An antibody Fv against a clostridial PTS subunit IIB

The starting design is an antibody Fv that sits across the C-terminal helix of PTS sugar transporter subunit IIB from Clostridia. All structures here are computed, and each reported effect rests on a prediction of the interface, not on a measurement.

Target: MAKRYTILCACGSSIATSTMVAAKLNDLLQKNNIEATIKKTTYGELDKEVKQLNPDLILSSTNLKEDFGVPCLNALPYLTGVGRAQLDQQILDILKELDK

Starting design: VH: EVKLHQSGAELVNPGASVKISCKAPGYEFKWLGMEWVKQRPGHGLEWIGEIRPRKGRINYNEKFKDKATFTADTSSNTAYMQLSSLTSDDSAVYYCAKASSAYWGQGTTVTVSS VL: DIELTQSPSSMYASLGERVTITCKASQDIKNRLNWFQQKPGKSPKTLIYHTSSLHDGVPSRFSGSGSGQDYSLIISSLEFEDMGIYYCLQYYKNINTFGGGTKLELK

Predicted starting complex, target first:
Amino acid sequence: MAKRYTILCACGSSIATSTMVAAKLNDLLQKNNIEATIKKTTYGELDKEVKQLNPDLILSSTNLKEDFGVPCLNALPYLTGVGRAQLDQQILDILKELDK
Amino acid sequence: EVKLHQSGAELVNPGASVKISCKAPGYEFKWLGMEWVKQRPGHGLEWIGEIRPRKGRINYNEKFKDKATFTADTSSNTAYMQLSSLTSDDSAVYYCAKASSAYWGQGTTVTVSS
Amino acid sequence: DIELTQSPSSMYASLGERVTITCKASQDIKNRLNWFQQKPGKSPKTLIYHTSSLHDGVPSRFSGSGSGQDYSLIISSLEFEDMGIYYCLQYYKNINTFGGGTKLELK
């Protein structure tokens, strides 16, 4: 049975960046028949959103300094196109581990 | 881009142990699994197992559970595999890999002397 | 453990030929299957992940398909650089397993 995940996409100053990351993430999830709620946020709101939503994964357009106790991946490859397949596989690896 | 760097080749005596390192520079090291793979000369790839560095969760292929021991040091982004009670069958190239083999190390050749 | 039976174990093919390599799992693996290419003396290189997704930089002549227990790697028109050994990997449950490999040589 497929598990439903909650995934946050975080960016600095522009929601357009987190929108782009979320779109690429949704393409990956649909292709893999993975159900998830994707929420977009900014770094300023991130601590609040983590406490409210208790997400399974955070995708961020940069490396986060704070450890939220939740897996965090740098999603820059979805913006640049460089290393996109590797990021896809990182996301799938994290979600597989969460199924346990 | 993450690059995996493994320790150098080892020539060891039968019955001894060897410890192979795999350094993964990067932000995501503790969240991603580190996998280990064996390849004997002229043979295919064998999956040994994996470790999740942050929680230390480990899965061994049953064939290797009495042969391989995984550890990790998240402060140095380094994973380790120790192979014990070495025999000639353990002579192989050993690879580390991450995220369902999306990233591979360069391989570490272990040669068990006769 | 989930067994992967890879076929053929070796083959010869001509430039421009369509090549099909198969990988059969002992149970449904829900499309959690990757394909790799390995050249002599080199680490394996990912060609296809999750059954059908092309890795970055992999030529479009490579494709993957399948579902359930039956999976295929297809090279639509073989090129000289495609020589090597091909492996499938399943990552459905806790224990991953590789297929036995397919050695592809030019005729």

Numbering is sequential along each chain. Binder residues are marked VH or VL, and unmarked residues are the target's. VH Leu32, VH Ala99 and VH Tyr103 lie on the helix around Gln90, while VH Arg52 pairs with Asp93 and Glu97. VH Trp31 covers the loop from Gly69 to Pro71. VL reaches from Gly83 to Lys100 and also meets Lys31 and Asn32 on a second helix. Each mutant is made from the best design so far, called the parent.

In the VH Y27I + VL D56E mutant, the bond with the target is predicted to be stronger than in the parent. VH Ile27 gives up the tyrosine's contacts with Asn63, Leu64, Cys72 and Leu73. VL Glu56 concentrates on Gly83, where the shorter aspartate bonded to the backbone from Gly83 to Ala85. VH Leu32, VH Arg52 and VH Ser100 gain contacts with Asp93, suggesting a closer seat on the helix. Both swaps are kept.

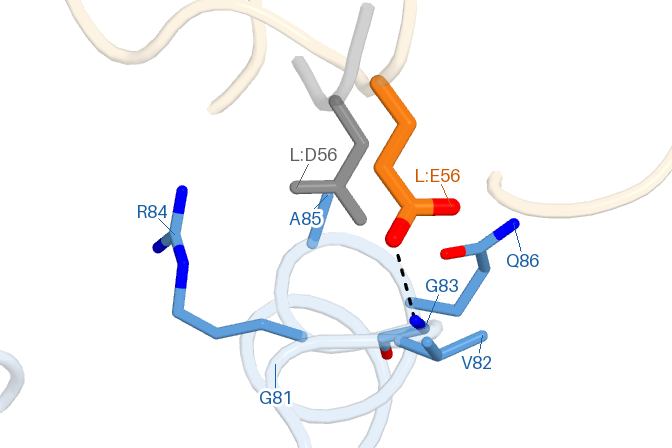
VL D56E beside Gly83, Arg84 and Ala85, with the old side chain gray, the new one orange and target residues blue. Only one of the repeated predictions is pictured each time, with dashes for its possible hydrogen bonds; the text goes by what most predictions agree on, which may be fewer bonds.

With VH R54G + VH R57N + VL R32Y + VL N94D included, the binder is expected to track the parent closely. The VH swaps remove salt bridges to Asp67 and Glu97, though VH Asn57 still hydrogen-bonds to the latter. VL Tyr32 now rests on Lys96, and VL Asp94 pairs with Lys100. Losses and gains may cancel, and the parent stays.

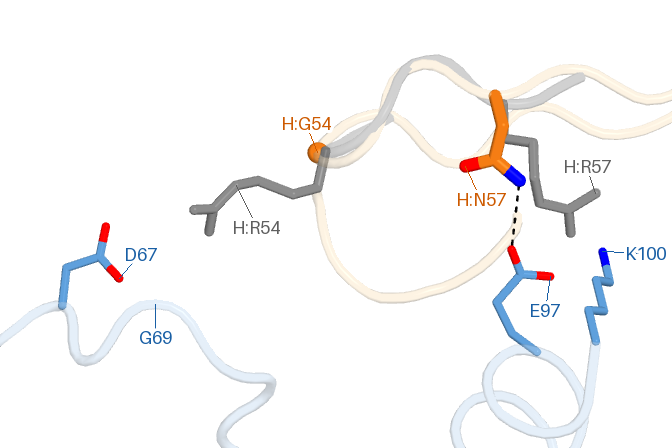
VH R54G + VH R57N near Asp67, Glu97 and Lys100.

The binder next receives VH A99L + VH Y103R + VL Y91K. The predicted outcome for binding is a steep decline. The original residues touch Gln86, Gln90, Asp93 and Lys96, but the mutant cannot be placed reliably. Crowding at VH 99, or a new positive charge near Lys96, could be responsible.

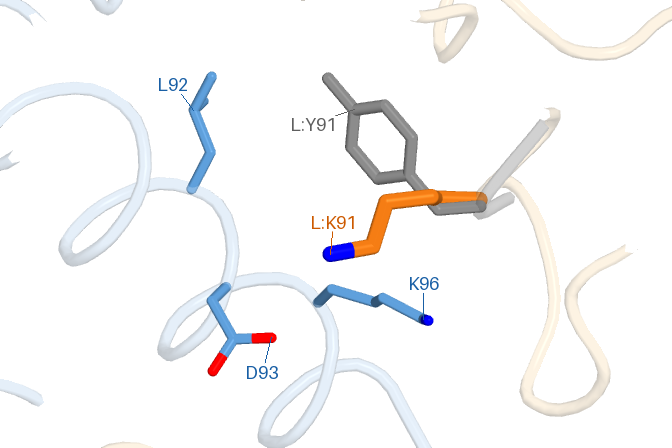
VL Y91K laid onto the parent's pose, with Leu92, Asp93 and Lys96.

In the VH A102Y + VL S53N + VL K93R + VL N94D mutant, modelled binding is weaker than in the parent. VH Tyr102 adds contact with Gln86, VL Asn53 leans on Lys31, VL Arg93 keeps a backbone bond to Lys96, and VL Asp94 pairs with Lys100. However, VH Ala99 leaves Gln90 and VL His55 leaves Gln86, so the new ring may displace its neighbors.

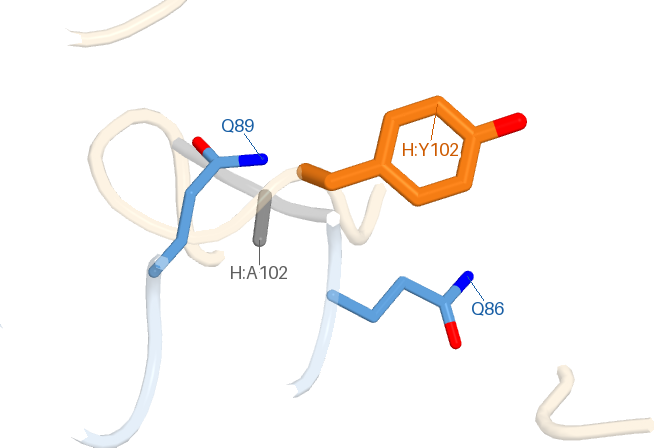
VH A102Y beside Gln86 and Gln89.

As long as it carries VH L32K + VH G33S + VH R57T + VH S101R, the binder is predicted to fall far short of the parent. No dependable pose emerges. In the parent, VH Leu32 lies against Gln90, Asp93 and Ile94, the backbone of VH Gly33 bonds to Asp93, and VH Arg57 pairs with Glu97. Added charge and bulk probably disturb this close fit.

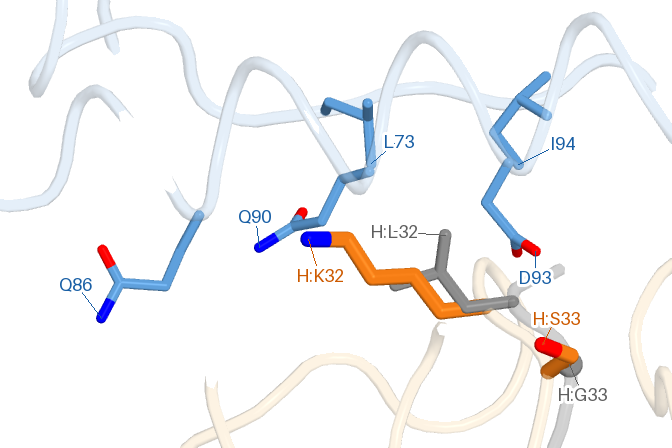
VH L32K + VH G33S laid onto the parent's pose, with Gln90, Asp93 and Ile94.

The swaps VH S101F + VL R32Y + VL H55N are made, and computed binding improves. VL Tyr32 settles on Lys96, whose long aliphatic stem suits a ring, whereas the arginine only grazed Asn32 and Ile34. VL Asn55 keeps the hydrogen bond to Gln89 but sheds contact with Ala85 and Gln86. VH Phe101, like the serine, hardly reaches Gln89. The tyrosine is a plausible contributor, although it also appeared in a neutral mutant. All three swaps pass into the parent.

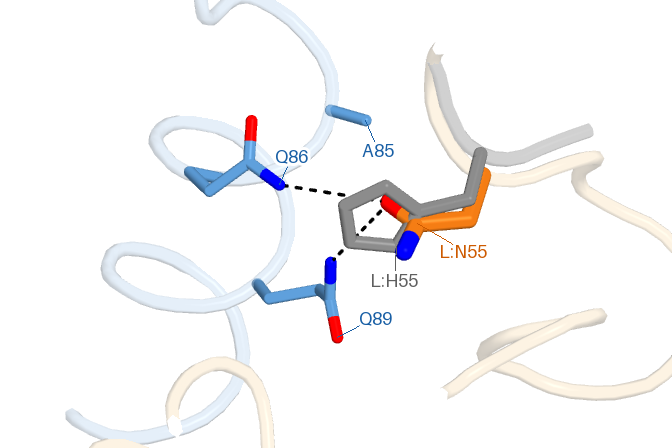
VL H55N beside Ala85, Gln86 and Gln89.

In the VL S52D + VL S53Y + VL I95T + VL N96S mutant, predicted binding is stronger than in the parent. Two serines that offered little beyond a hydrogen bond to Lys31 give way to a fuller grip: VL Asp52 forms a salt bridge with Lys31, and VL Tyr53 covers Leu28 and Lys31 while bonding to Asn32. The other swapped residues make no lasting contact, so the gain probably arises at the second helix. This mutant becomes the parent.

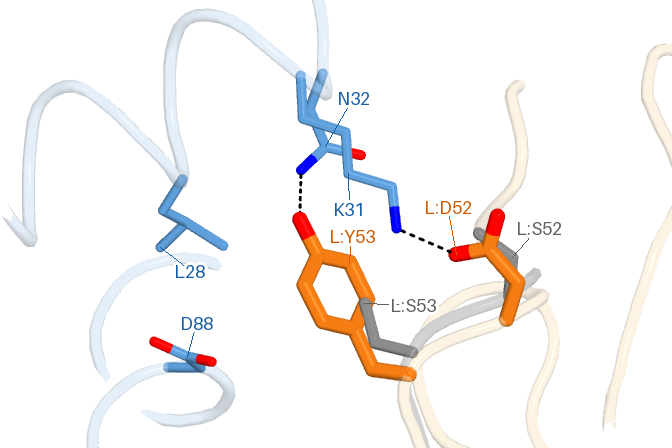
VL S52D + VL S53Y with Leu28, Lys31 and Asn32.

With VH S100V + VL D52W + VL Y53W in place, the binder is expected to underperform the parent badly. Valine still touches Asp93 but loses the serine's hydrogen bonds to it. The tryptophans cover Leu28 and Lys31 without the salt bridge or the bond to Asn32. Nonpolar bulk seems a poor substitute for these polar pairings.

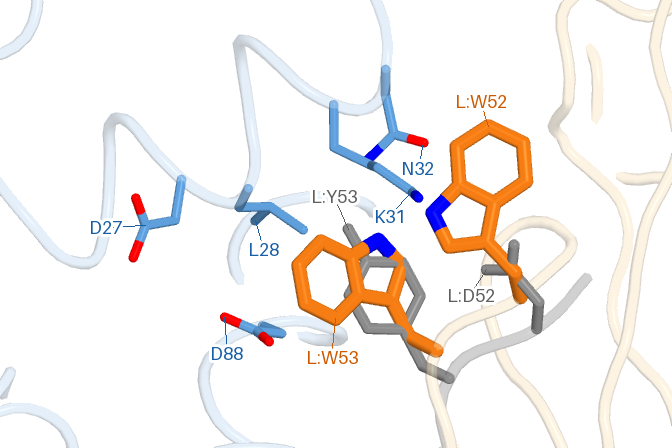
VL D52W + VL Y53W with Leu28, Lys31 and Asn32.

Another change is VH A99R + VL N94M. Predicted binding drops sharply, and no trustworthy pose is found. Arginine may not fit where alanine meets Gln90, as the earlier leucine also hinted, and methionine is ill suited to replace the asparagine's hydrogen bond to Lys100.

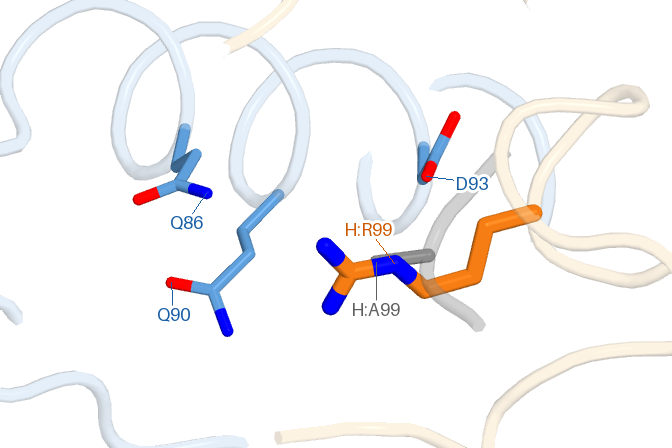
VH A99R near Gln86, Gln90 and Asp93.

In the VH R57F + VL Y32H mutant, the modelled bond is far weaker than in the parent. Phenylalanine only brushes Glu97, where arginine formed a salt bridge, and histidine lets go of Lys96. The neutral mutant with VH Asn57 kept a polar link to Glu97 and had VL Tyr32, so losing both may be what costs so much.

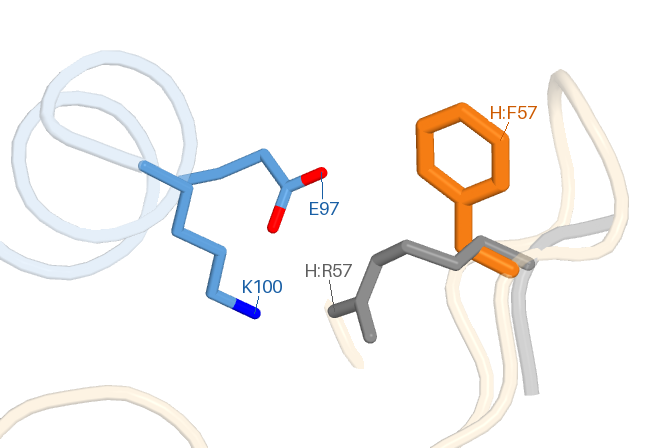
VH R57F beside Glu97 and Lys100.

When VH L32E + VH Y103N is included, predicted binding trails the parent's by a wide margin. The pose is uncertain, but glutamate would bring a negative charge beside Asp93 and nonpolar Ile94. Asparagine is probably too short to span Gln86 and Gln90 as the tyrosine does.

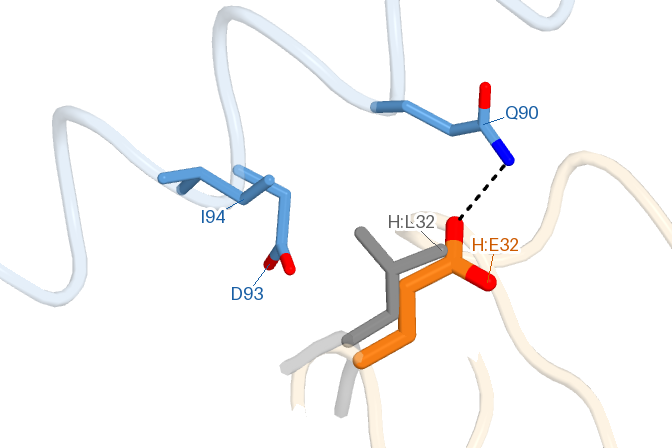
VH L32E with Gln90, Asp93 and Ile94.

The binder is given VH L32I + VL E56R. The computed result is a large decline, with no reliable placement. VL Glu56 accepts backbone hydrogen bonds from Gly83 and Arg84 at the start of the helix, a setting that generally favors an acid over arginine. Isoleucine's different branching may also spoil the leucine's fit against Ile94.

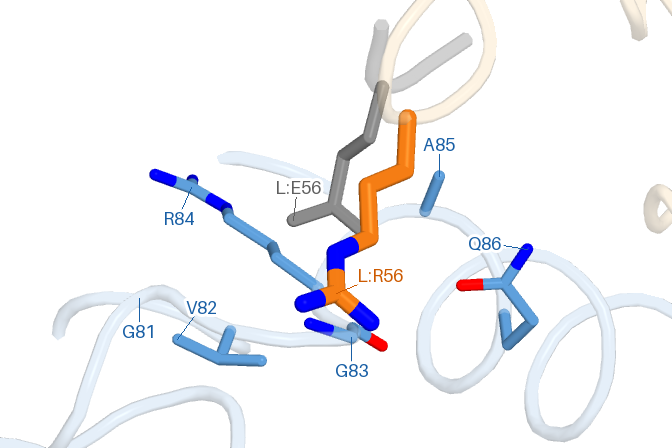
VL E56R laid onto the parent's pose, with Gly83, Arg84 and Ala85.

In the VH R52N + VL Y49K mutant, predicted affinity is much lower than in the parent. VH Asn52 trades salt bridges with Asp93 and Glu97 for a hydrogen bond to Glu97. VL Lys49 abandons the tyrosine's contacts with Ala85 and Asp88 and pairs with Asp93. The pose shifts, with VH Gly33 moving from Asp93 to Glu97, which suggests that the original residues help set the register along the helix.

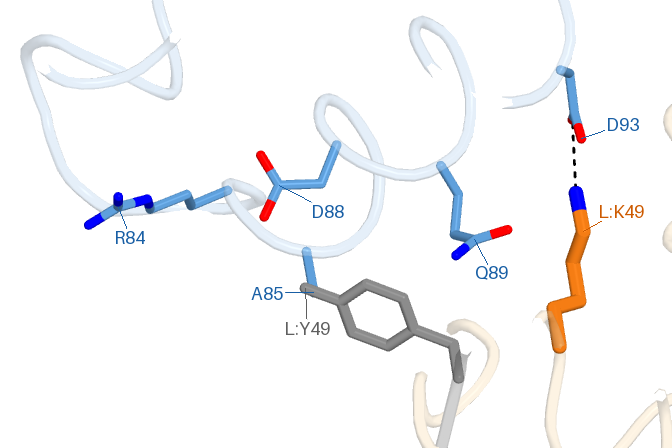
VL Y49K with Ala85, Asp88, Gln89 and Asp93.

Carrying VH L32F + VH Y103I, the binder is expected to lag far behind the parent. Phenylalanine reaches Leu73 but leaves Asp93, while isoleucine scarcely meets Gln86 and lacks the tyrosine's bond to Gln90. VH Ala99 also loses Gln90, so hydrophobic character alone appears insufficient here.

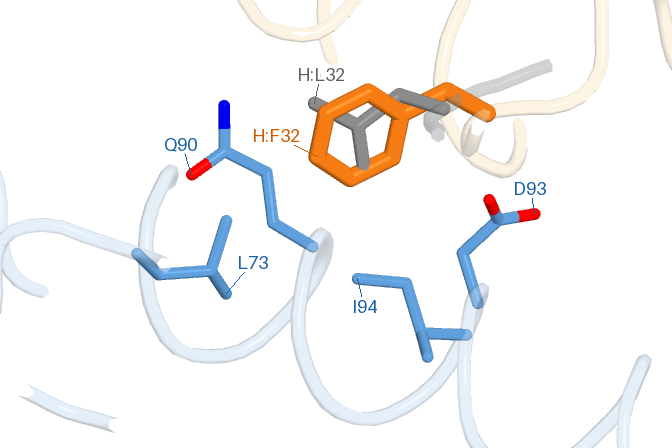
VH L32F with Leu73, Gln90, Asp93 and Ile94.

The change VH W31R + VH R54L + VL N94Q is made, and modelled binding falls steeply. VH Arg31 takes over the Asp67 salt bridge lost at VH 54 but uncovers Gly69, and VL Gln94 all but loses Lys100. Since an earlier mutant tolerated removal of VH Arg54, the other two swaps are the likelier causes.

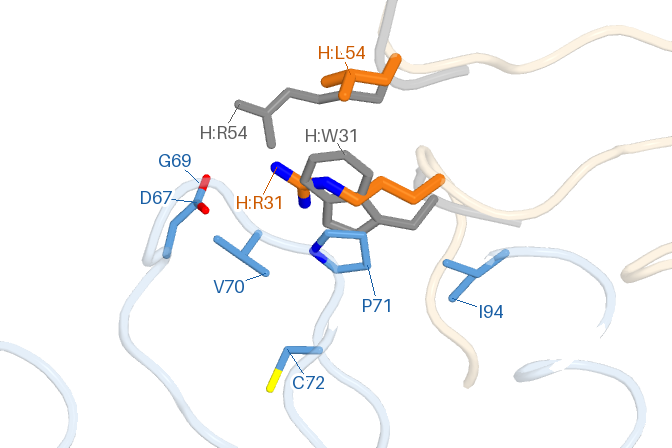
VH W31R + VH R54L with Asp67, Gly69, Val70 and Pro71.

In the VH F101Y + VL N34T mutant, the predicted bond is about as strong as in the parent. Either ring merely skims Gln89, and threonine loses the asparagine's faint contact with it. Both positions look peripheral, and the parent is retained.

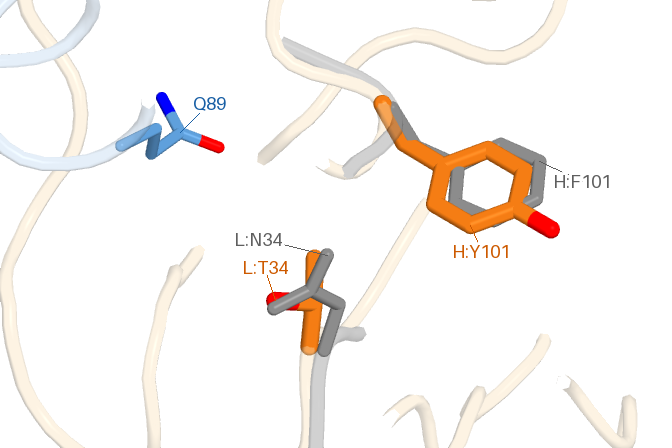
VH F101Y + VL N34T near Gln89.

The best design overall thus carries VH Y27I + S101F and VL R32Y + S52D + S53Y + H55N + D56E + I95T + N96S. It is predicted to bind far better than the starting design, through a confidently modelled interface.

Final design: VH: EVKLHQSGAELVNPGASVKISCKAPGIEFKWLGMEWVKQRPGHGLEWIGEIRPRKGRINYNEKFKDKATFTADTSSNTAYMQLSSLTSDDSAVYYCAKASFAYWGQGTTVTVSS VL: DIELTQSPSSMYASLGERVTITCKASQDIKNYLNWFQQKPGKSPKTLIYHTDYLNEGVPSRFSGSGSGQDYSLIISSLEFEDMGIYYCLQYYKNTSTFGGGTKLELK

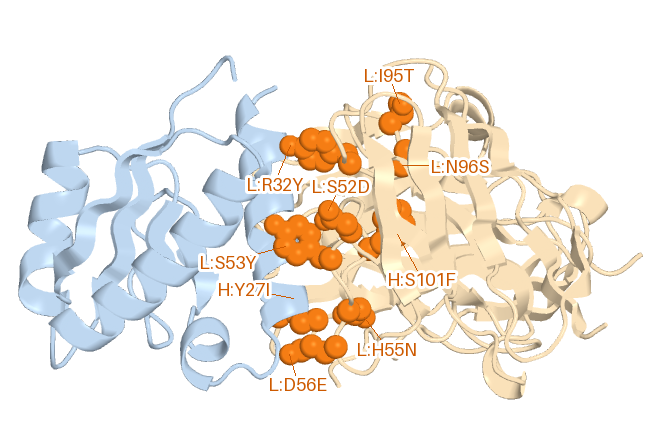
The final complex, with the target pale blue, the binder pale orange and side chains that differ from the start as orange spheres.

The predictions favor a close fit along the C-terminal helix, although swaps always came in groups and individual roles remain inferences. Around Gln90 and Asp93 they prefer leucine at VH 32, small residues at VH 33 and VH 99, a hydrogen-bonding serine at VH 100 and tyrosine at VH 103. Arginines at VH 52 and VH 57 answer the helix's acidic face, while acids at VL 56 and VL 52 meet the start of the helix and Lys31, respectively. Rings cover the flanks: VH Trp31 on the Pro71 loop, VL Tyr32 on Lys96, VL Tyr49 by Asp88 and VL Tyr53 on the second helix. Asparagine or aspartate at VL 94 can engage Lys100. The predictions disfavor bulk or charge at VH 32 and VH 99, a positive residue at the start of the helix, and hydrophobic swaps that sacrifice hydrogen bonds or salt bridges.